# Side-chain replacements in a minibinder against a SnoaL-like protein

The target was a SnoaL-like domain-containing protein from Sphingomonadaceae.

Target sequence: MKRSHLCLPVAGNNVAGKRGTRQGLRRVLAAGVSLMAALTISQTALAGTPAADANVKLVQTFLADVRVATFQHHDPKEIRSVSERYISGDYVQHSAGMEPGRDGYIDSMVKLAKGPEAGGPPMPPIEDLYWIADGDKVVWVSRIQLPGQDKPEFMFNMMRIQNGKIVEHWGK

Starting binder sequence: MSAMEEFFEEMGLDEETKEVVRRILGRIFRALVDVAKGERTLSSEGLGEYIKENIDKFEEVADAYEEKPDEAFEFLKEFARR

Co-folded model of the target and the binder:
Amino acid sequence: MKRSHLCLPVAGNNVAGKRGTRQGLRRVLAAGVSLMAALTISQTALAGTPAADANVKLVQTFLADVRVATFQHHDPKEIRSVSERYISGDYVQHSAGMEPGRDGYIDSMVKLAKGPEAGGPPMPPIEDLYWIADGDKVVWVSRIQLPGQDKPEFMFNMMRIQNGKIVEHWGK
Amino acid sequence: MSAMEEFFEEMGLDEETKEVVRRILGRIFRALVDVAKGERTLSSEGLGEYIKENIDKFEEVADAYEEKPDEAFEFLKEFARR
């Protein structure tokens, strides 16, 4: 069989795939990083009752511990240990771009935890602006500088707390 | 669909939870007015200065939230780009 120097058609760029990939990465980073915003600022909470204050502190402590495990220690076993300590096995995630359940959260954080030597991302700059407790819900608003964007974005995150555990999360 | 309702849908809120978030947004607007008055500090120095320089607008929008929540929410989105 003769080998010819045919110009084979170059596979066209899959615009939907590129856009979907970029959007998927942005959604995973935003969801994962929004849960880590507490390490930047913790003093502006709008809590009013001892129970509400305890729920805010629970979420803040979780976020601080999981960030250290992810971006300082790069340790998948520590990420799982921290996550299982604070997050219920019945955990429900409403944020787009994350796999469901507590294991989906853990898998997302492990992807972020590769460390710079393995090509893992640095933690994006994050500012915690406000903390609000409302019944069993904790809300925090933050501002994040995502890679590839020239302006920061606001994030609105809410968690439901039940029996001293995180049972549900919404985020945008 | 309004921008606020899009925000609720993107968050995956059911109807009961939408009411919780509506209440929380109102508390956020009041907190921003408190920043403008110097009664609360904001960790972002640049945002804090902008809010103080625009106190009349933040008060107007916070007062309007109960009556015209979609217009107030649109302002919040524009503010968030600062």
């Amino acid at each position: 069989m003769k080998r010819s120097h045919l110009c084979l058609p170059v596979a066209g760029n899959n615009v939907a795939g590129k856009r979907g990939t970029r959007q998927g990465l942005r959604r995973v980073l935003a969801a994962g990083v929004s849960l880590m915003a507490a390490l930047t600022i913790s003093q502006t909470a709008l809590a009013g009752t001892p129970a509400a204050d305890a729920n805010v502190k629970l979420v803040q402590t979780f976020l601080a511990d999981v960030r250290v495990a992810t971006f300082q220690h790069h340790d998948p076993k520590e990420i799982r240990s921290v996550s299982e300590r604070y997050i219920s096995g019945d955990y429900v995630q409403h944020s787009a771009g994350m796999e469901p359940g507590r294991d989906g959260y853990i898998d997302s954080m492990v992807k972020l935890a590769k460390g710079p030597e393995a090509g893992g991302p640095p933690m994006p700059p994050i500012e915690d602006l406000y903390w609000i407790a409302d019944g069993d819900k904790v809300v925090w608003v933050s501002r994040i500088q995502l890679p590839g964007q020239d302006k920061p974005e606001f994030m609105f995150n809410m968690m439901r707390i039940q029996n001293g555990k995180i049972v549900e999360h919404w985020g945008k | 669909m309004s921008a606020m309702e899009e925000f609720f849908e993107e968050m995956g809120l059911d109807e009961e939870t939408k009411e919780v978030v509506r209440r929380i947004l109102g508390r956020i607007f009041r907190a921003l007015v408190d920043v403008a008055k110097g009664e609360r500090t904001l960790s972002s120095e640049g945002l804090g200065e902008y809010i103080k320089e625009n106190i009349d607008k933040f008060e107007e929008v916070a007062d309007a939230y109960e009556e015209k929540p979609d217009e107030a929410f649109e302002f919040l989105k524009e503010f968030a780009r600062r």

All structures and outcomes here were predicted by a model, and none was measured.

## Step 1: S43P

Ser43, in a binder loop, hydrogen-bonded to the backbone of target Asp128. With proline there, the design scored above the start and was carried forward. Pro43 gave up that bond and lay against target Ile41 and Leu129. Nonpolar contact, perhaps helped by a stiffer loop, seemed to outweigh the loss.

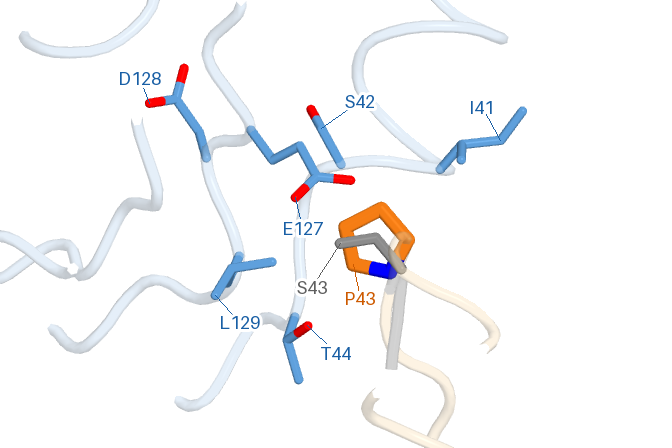
S43P near target Ile41, Asp128 and Leu129, with the old side chain gray, the new one orange and target residues blue. Only one of the repeated predictions is pictured each time, with dashes for its possible hydrogen bonds; the text goes by what most predictions agree on, which may be fewer bonds.

## Step 2: F7Y

Phe7, in the binder's first helix, rested against target Phe156 and Lys172. Tyrosine scored far below the best design so far. It kept both contacts and hydrogen-bonded to the backbone of target Phe154 and Phe156, but binder Ile24 and Leu47 lost contact with those phenylalanines. Accommodating the hydroxyl may have disturbed the surrounding packing.

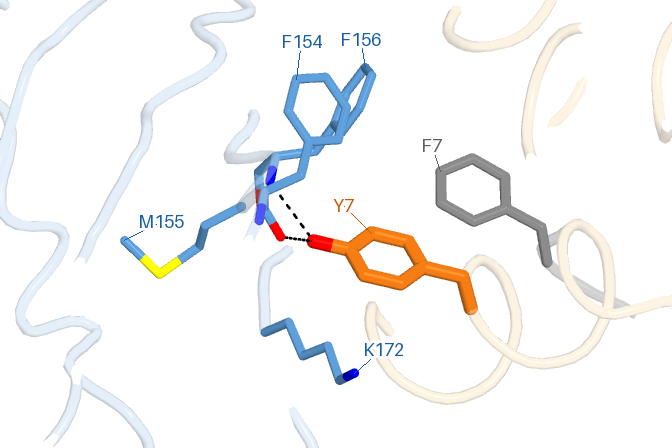
F7Y beside target Phe154, Phe156 and Lys172.

## Step 3: R27L

Arg27, in the binder's second helix, hydrogen-bonded to the backbone of target Ala133 and formed a salt bridge with Asp134. By the model, leucine made binding far less likely. The binder could not be placed reliably, plausibly because a hydrocarbon side chain can supply neither interaction.

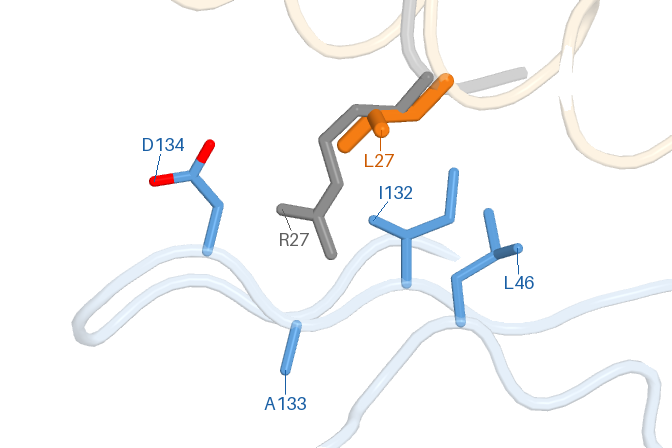
R27L laid onto the earlier design's pose, near target Ala133 and Asp134.

## Step 4: T17G

Binder Thr17, also in the second helix, touched target Trp170. The glycine variant scored far lower. Gly17 made no lasting target contact, and the binder shifted. Removing the side chain probably cost both packing and helix stability, since glycine makes a backbone more flexible.

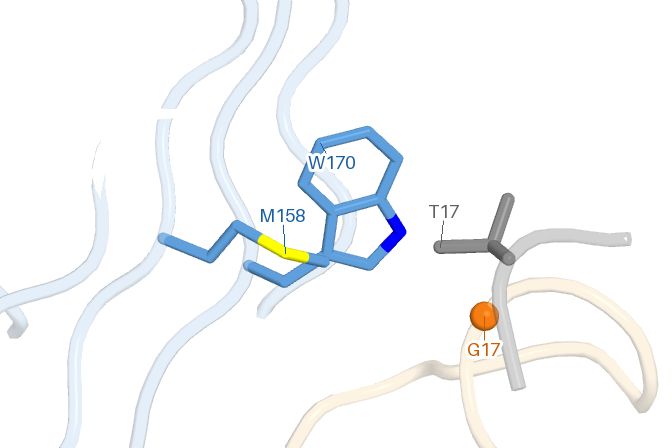
T17G beside target Met158 and Trp170.

## Step 5: I28F+R40W+L47W

In the binder, second-helix Ile28 touched target Tyr130, Ile132 and Phe156, loop residue Arg40 touched target Leu46, and third-helix Leu47 touched target Phe154. Together the replacements scored far below the best design so far.

All the new rings found partners, including target Tyr130 for Phe28 and Trp40, and target Phe154 for Trp47. However, binder Ile24 lost contacts and Arg27 lost its bond to target Ala133. The added bulk may have unsettled the second helix, though no single replacement could be blamed.

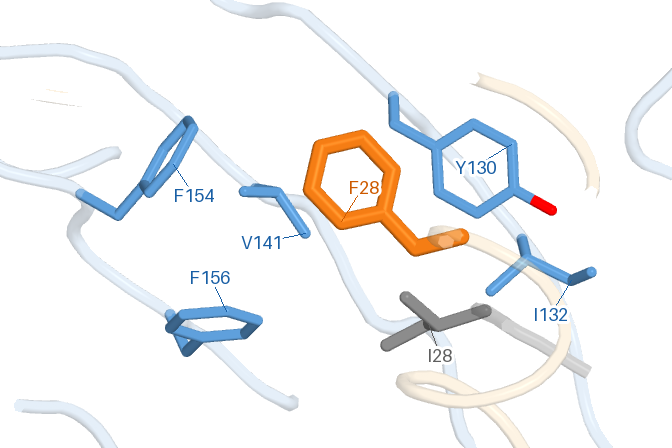
I28F among target Tyr130, Ile132, Val141, Phe154 and Phe156.

## Step 6: F7L

Binder Phe7, lying against target Phe156 and Lys172, was changed to leucine. This design was far less likely to bind, by the model, and yielded no trustworthy arrangement of the complex. Alongside the tyrosine result, this suggested that the site favored a flat, wholly nonpolar ring.

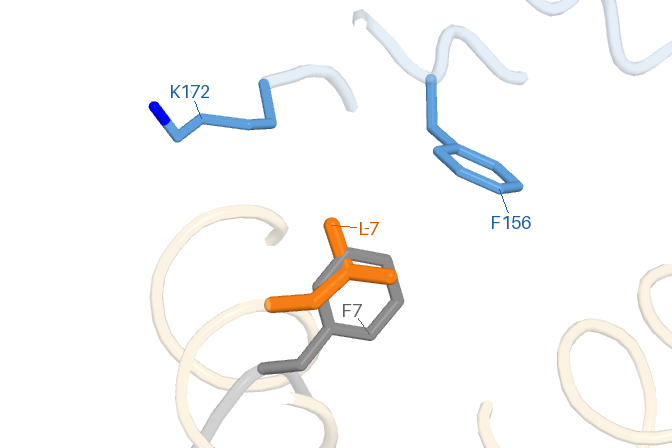
F7L beside target Phe156 and Lys172.

## Step 7: L42R

Binder loop residue Leu42 only grazed target Leu129. Arginine there scored far below the best design so far. Arg42 found no stable partner, and binder Ser44 lost its hydrogen bond to target Arg143, although packing was gained elsewhere. An unpaired positive charge may have disturbed the loop, but the contacts did not explain so large a drop.

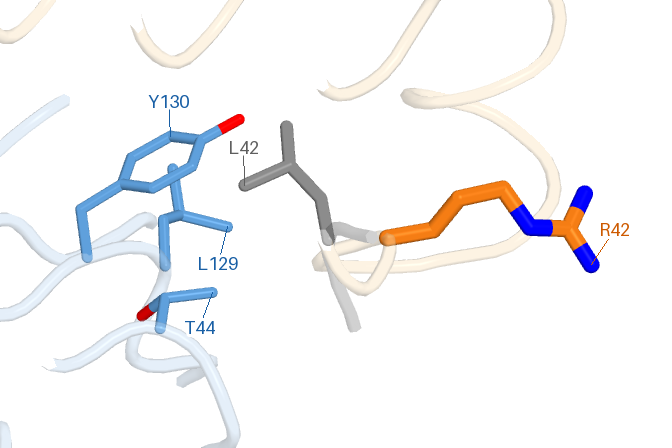
L42R near target Thr44, Leu129 and Tyr130.

## Step 8: T17N

Asparagine replaced binder Thr17, which leaned on target Trp170. The variant scored above the best design so far, so T17N was kept alongside S43P. Asn17 still touched Trp170, reached target Met158 and hydrogen-bonded to target Lys137. Its amide probably helped by adding a polar partner while preserving the packing that glycine had lost.

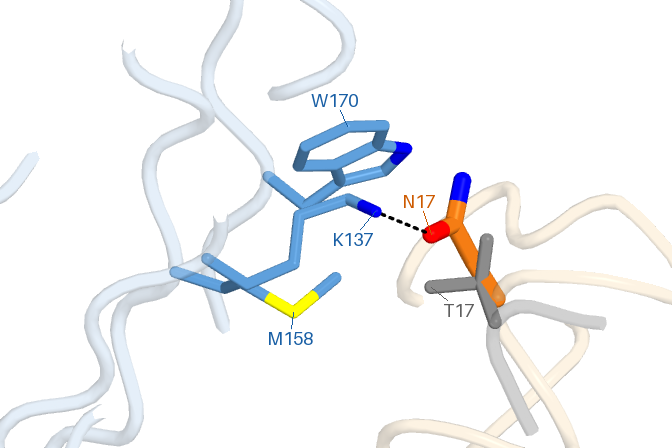
T17N with target Lys137, Met158 and Trp170.

## Step 9: L13V

Leu13, in the loop after the binder's first helix, also lay against target Trp170. Shortening it to valine made binding far less likely, according to the model. Val13 only brushed the ring, the binder shifted, and its Asn17, Val20 and Val21 each lost a contact. Leucine's extra reach apparently helped to seat this region.

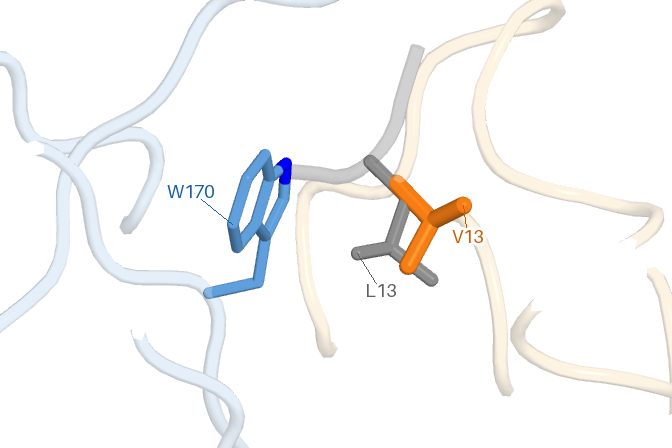
L13V beside target Trp170, with the old binder laid onto the new pose.

## Step 10: F7W+G12L+A80L

Binder Phe7 contacted target Phe156 and Lys172, loop residue Gly12 skimmed target His94 and Trp170, and fifth-helix Ala80 touched target Phe154. The combination scored far lower.

The binder sat differently, with Trp7 hydrogen-bonded to the backbone of target Phe156 and Trp170 and neither new leucine holding a contact. The larger ring or the loss of a flexible glycine could have caused this, but their effects were not separated.

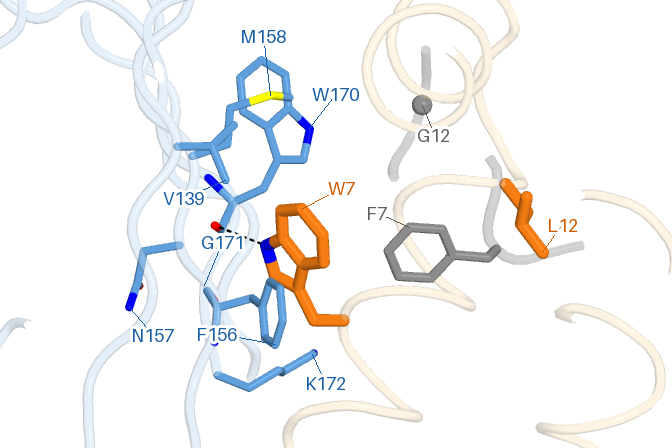
F7W and G12L near target Phe156, Trp170 and Lys172, with the old binder laid onto the new pose.

## Step 11: L42H+S44N+A80L

Binder Leu42 lightly touched target Leu129, Ser44 hydrogen-bonded to target Arg143, and Ala80 met target Phe154. By the model, the new design was more likely to bind, and all three replacements were carried forward.

His42 packed against and hydrogen-bonded to target Tyr130, while Asn44 bonded to target Glu127. Leu80 contacted target Tyr130 and Phe154, and its backbone bonded to target Arg143. Better enclosure of Tyr130 may have helped, but the credit belonged to the group, especially as A80L had also appeared in step 10.

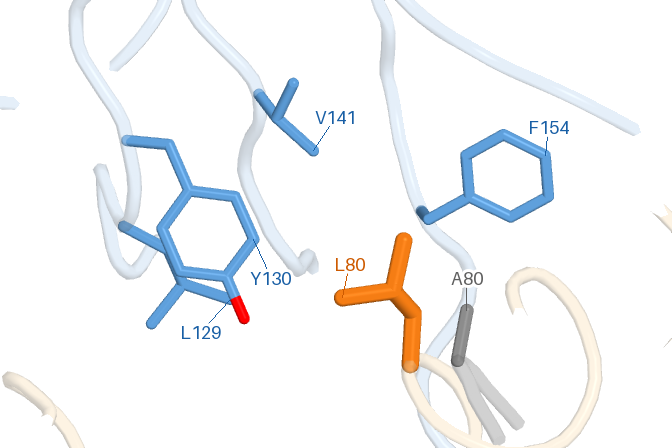
A80L near target Tyr130 and Phe154, with the old binder laid onto the new pose.

## Step 12: E10Q

Glu10, in the binder's first helix, lay along target Lys172 and formed a salt bridge with it. Glutamine scored about level with the best design so far and was not adopted. Gln10 retained the packing without the salt bridge, suggesting that this charge pair contributed little.

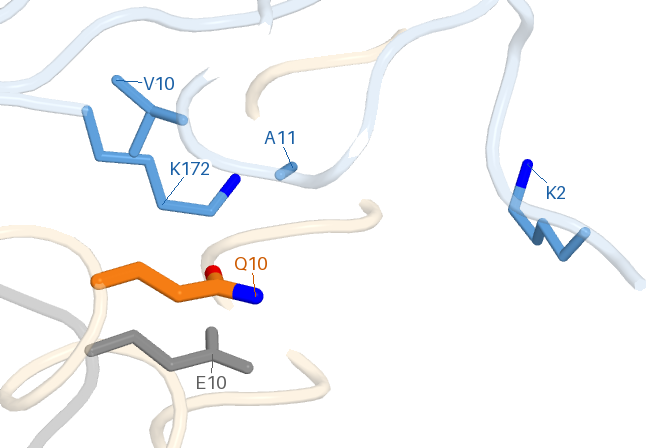
E10Q near target Lys172.

## Step 13: V20H+P43V+R81W

The binder's second-helix Val20 touched target Asp134 and Lys137, and its Pro43 touched target Leu129 and Tyr130. Its fifth-helix Arg81 met target Phe154 and formed a salt bridge with Glu153. This set scored below the best design so far.

His20 hydrogen-bonded to target Asp134, and Trp81 to the backbone of target Pro152. However, Val43 no longer touched Tyr130, and the salt bridges from binder Arg81 and Arg23 disappeared. Together these losses probably outweighed the new bonds.

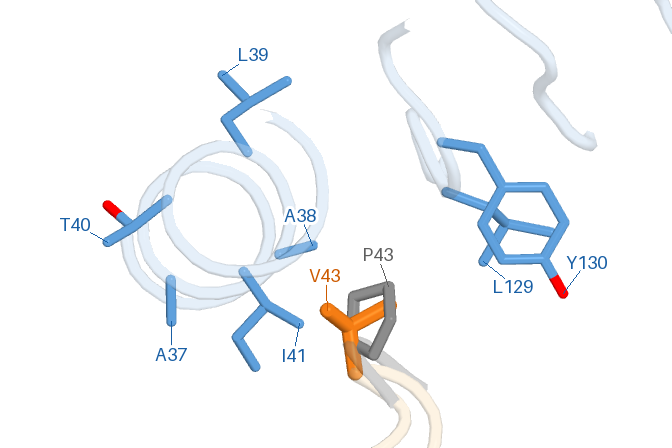
P43V near target Ile41, Leu129 and Tyr130.

## Step 14: M11Y+V21Q+A31S

Met11, in the binder's first helix, nestled against target Phe156, Trp170 and Gly171. In its second helix, Val21 touched target Phe156 and Met158, and Ala31 touched target Ile41. The model rated the variant far less likely to bind and could not settle on a placement. Adding polar groups against a largely nonpolar surface was a plausible cause, though each replacement's share was unknown.

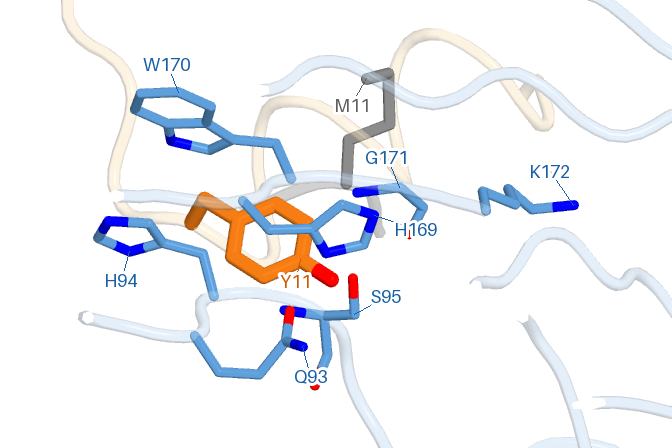
M11Y laid onto the earlier design's pose, near target His94, Trp170 and Gly171.

## Step 15: L13E+R27I+H42K

Binder Leu13 rested on target Trp170, Arg27 hydrogen-bonded to the backbone of target Ala133, and His42 both touched and bonded to target Tyr130. The variant scored far below the best design so far, and no dependable complex emerged. Other replacements at each position had already done harm alone, so any or all of these could have contributed.

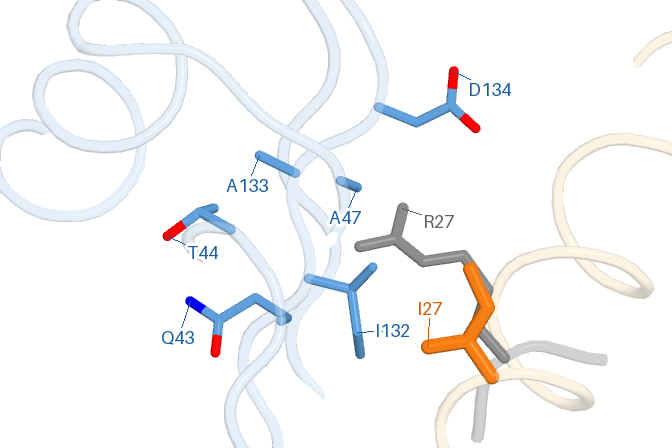
R27I laid onto the earlier design's pose, near target Ile132, Ala133 and Asp134.

## The resulting design: T17N+L42H+S43P+S44N+A80L

The design from step 11 was the best overall. It scored far above the start, and its interface was predicted with confidence.

Final binder sequence: MSAMEEFFEEMGLDEENKEVVRRILGRIFRALVDVAKGERTHPNEGLGEYIKENIDKFEEVADAYEEKPDEAFEFLKEFLRR

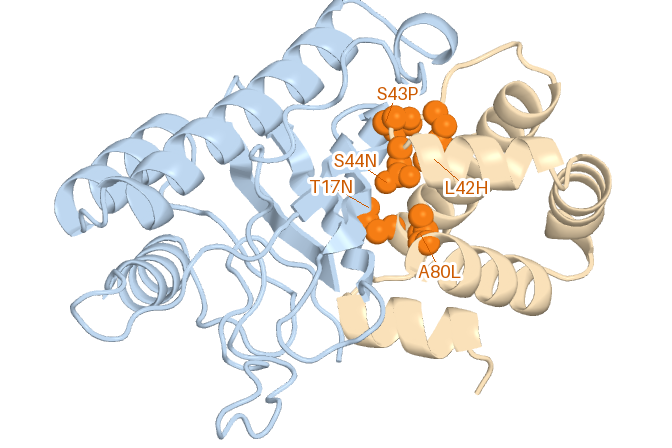
The final complex, with the target pale blue, the binder pale orange and the side chains that differ from the start as orange spheres.

## What this target wanted from a binder

The predictions favored well-fitted nonpolar side chains across the target's strands. Binder Phe7, Met11, Leu13 and Val21 covered the patch formed by target Phe156, Met158 and Trp170, while binder Ile24 and Ile28 covered target Ile132. Single replacements gave the clearest support to a plain phenyl ring at position 7 and leucine's reach at 13.

Around that core, the predictions favored polar groups with specific partners: Asn17 reaching target Lys137, and Arg27 reaching the backbone of target Ala133. Proline suited binder position 43, while His42, Asn44 and Leu80 were supported only as a set. The charge at binder position 10 appeared dispensable.

The changes to avoid, by the model, were altering Phe7, shortening the side chain at 13 or removing it at 17, making 27 nonpolar and placing arginine at 42. Combined replacements also argued, less directly, against crowding the interface with large rings or making its core polar. New hydrogen bonds did not reliably compensate for lost packing.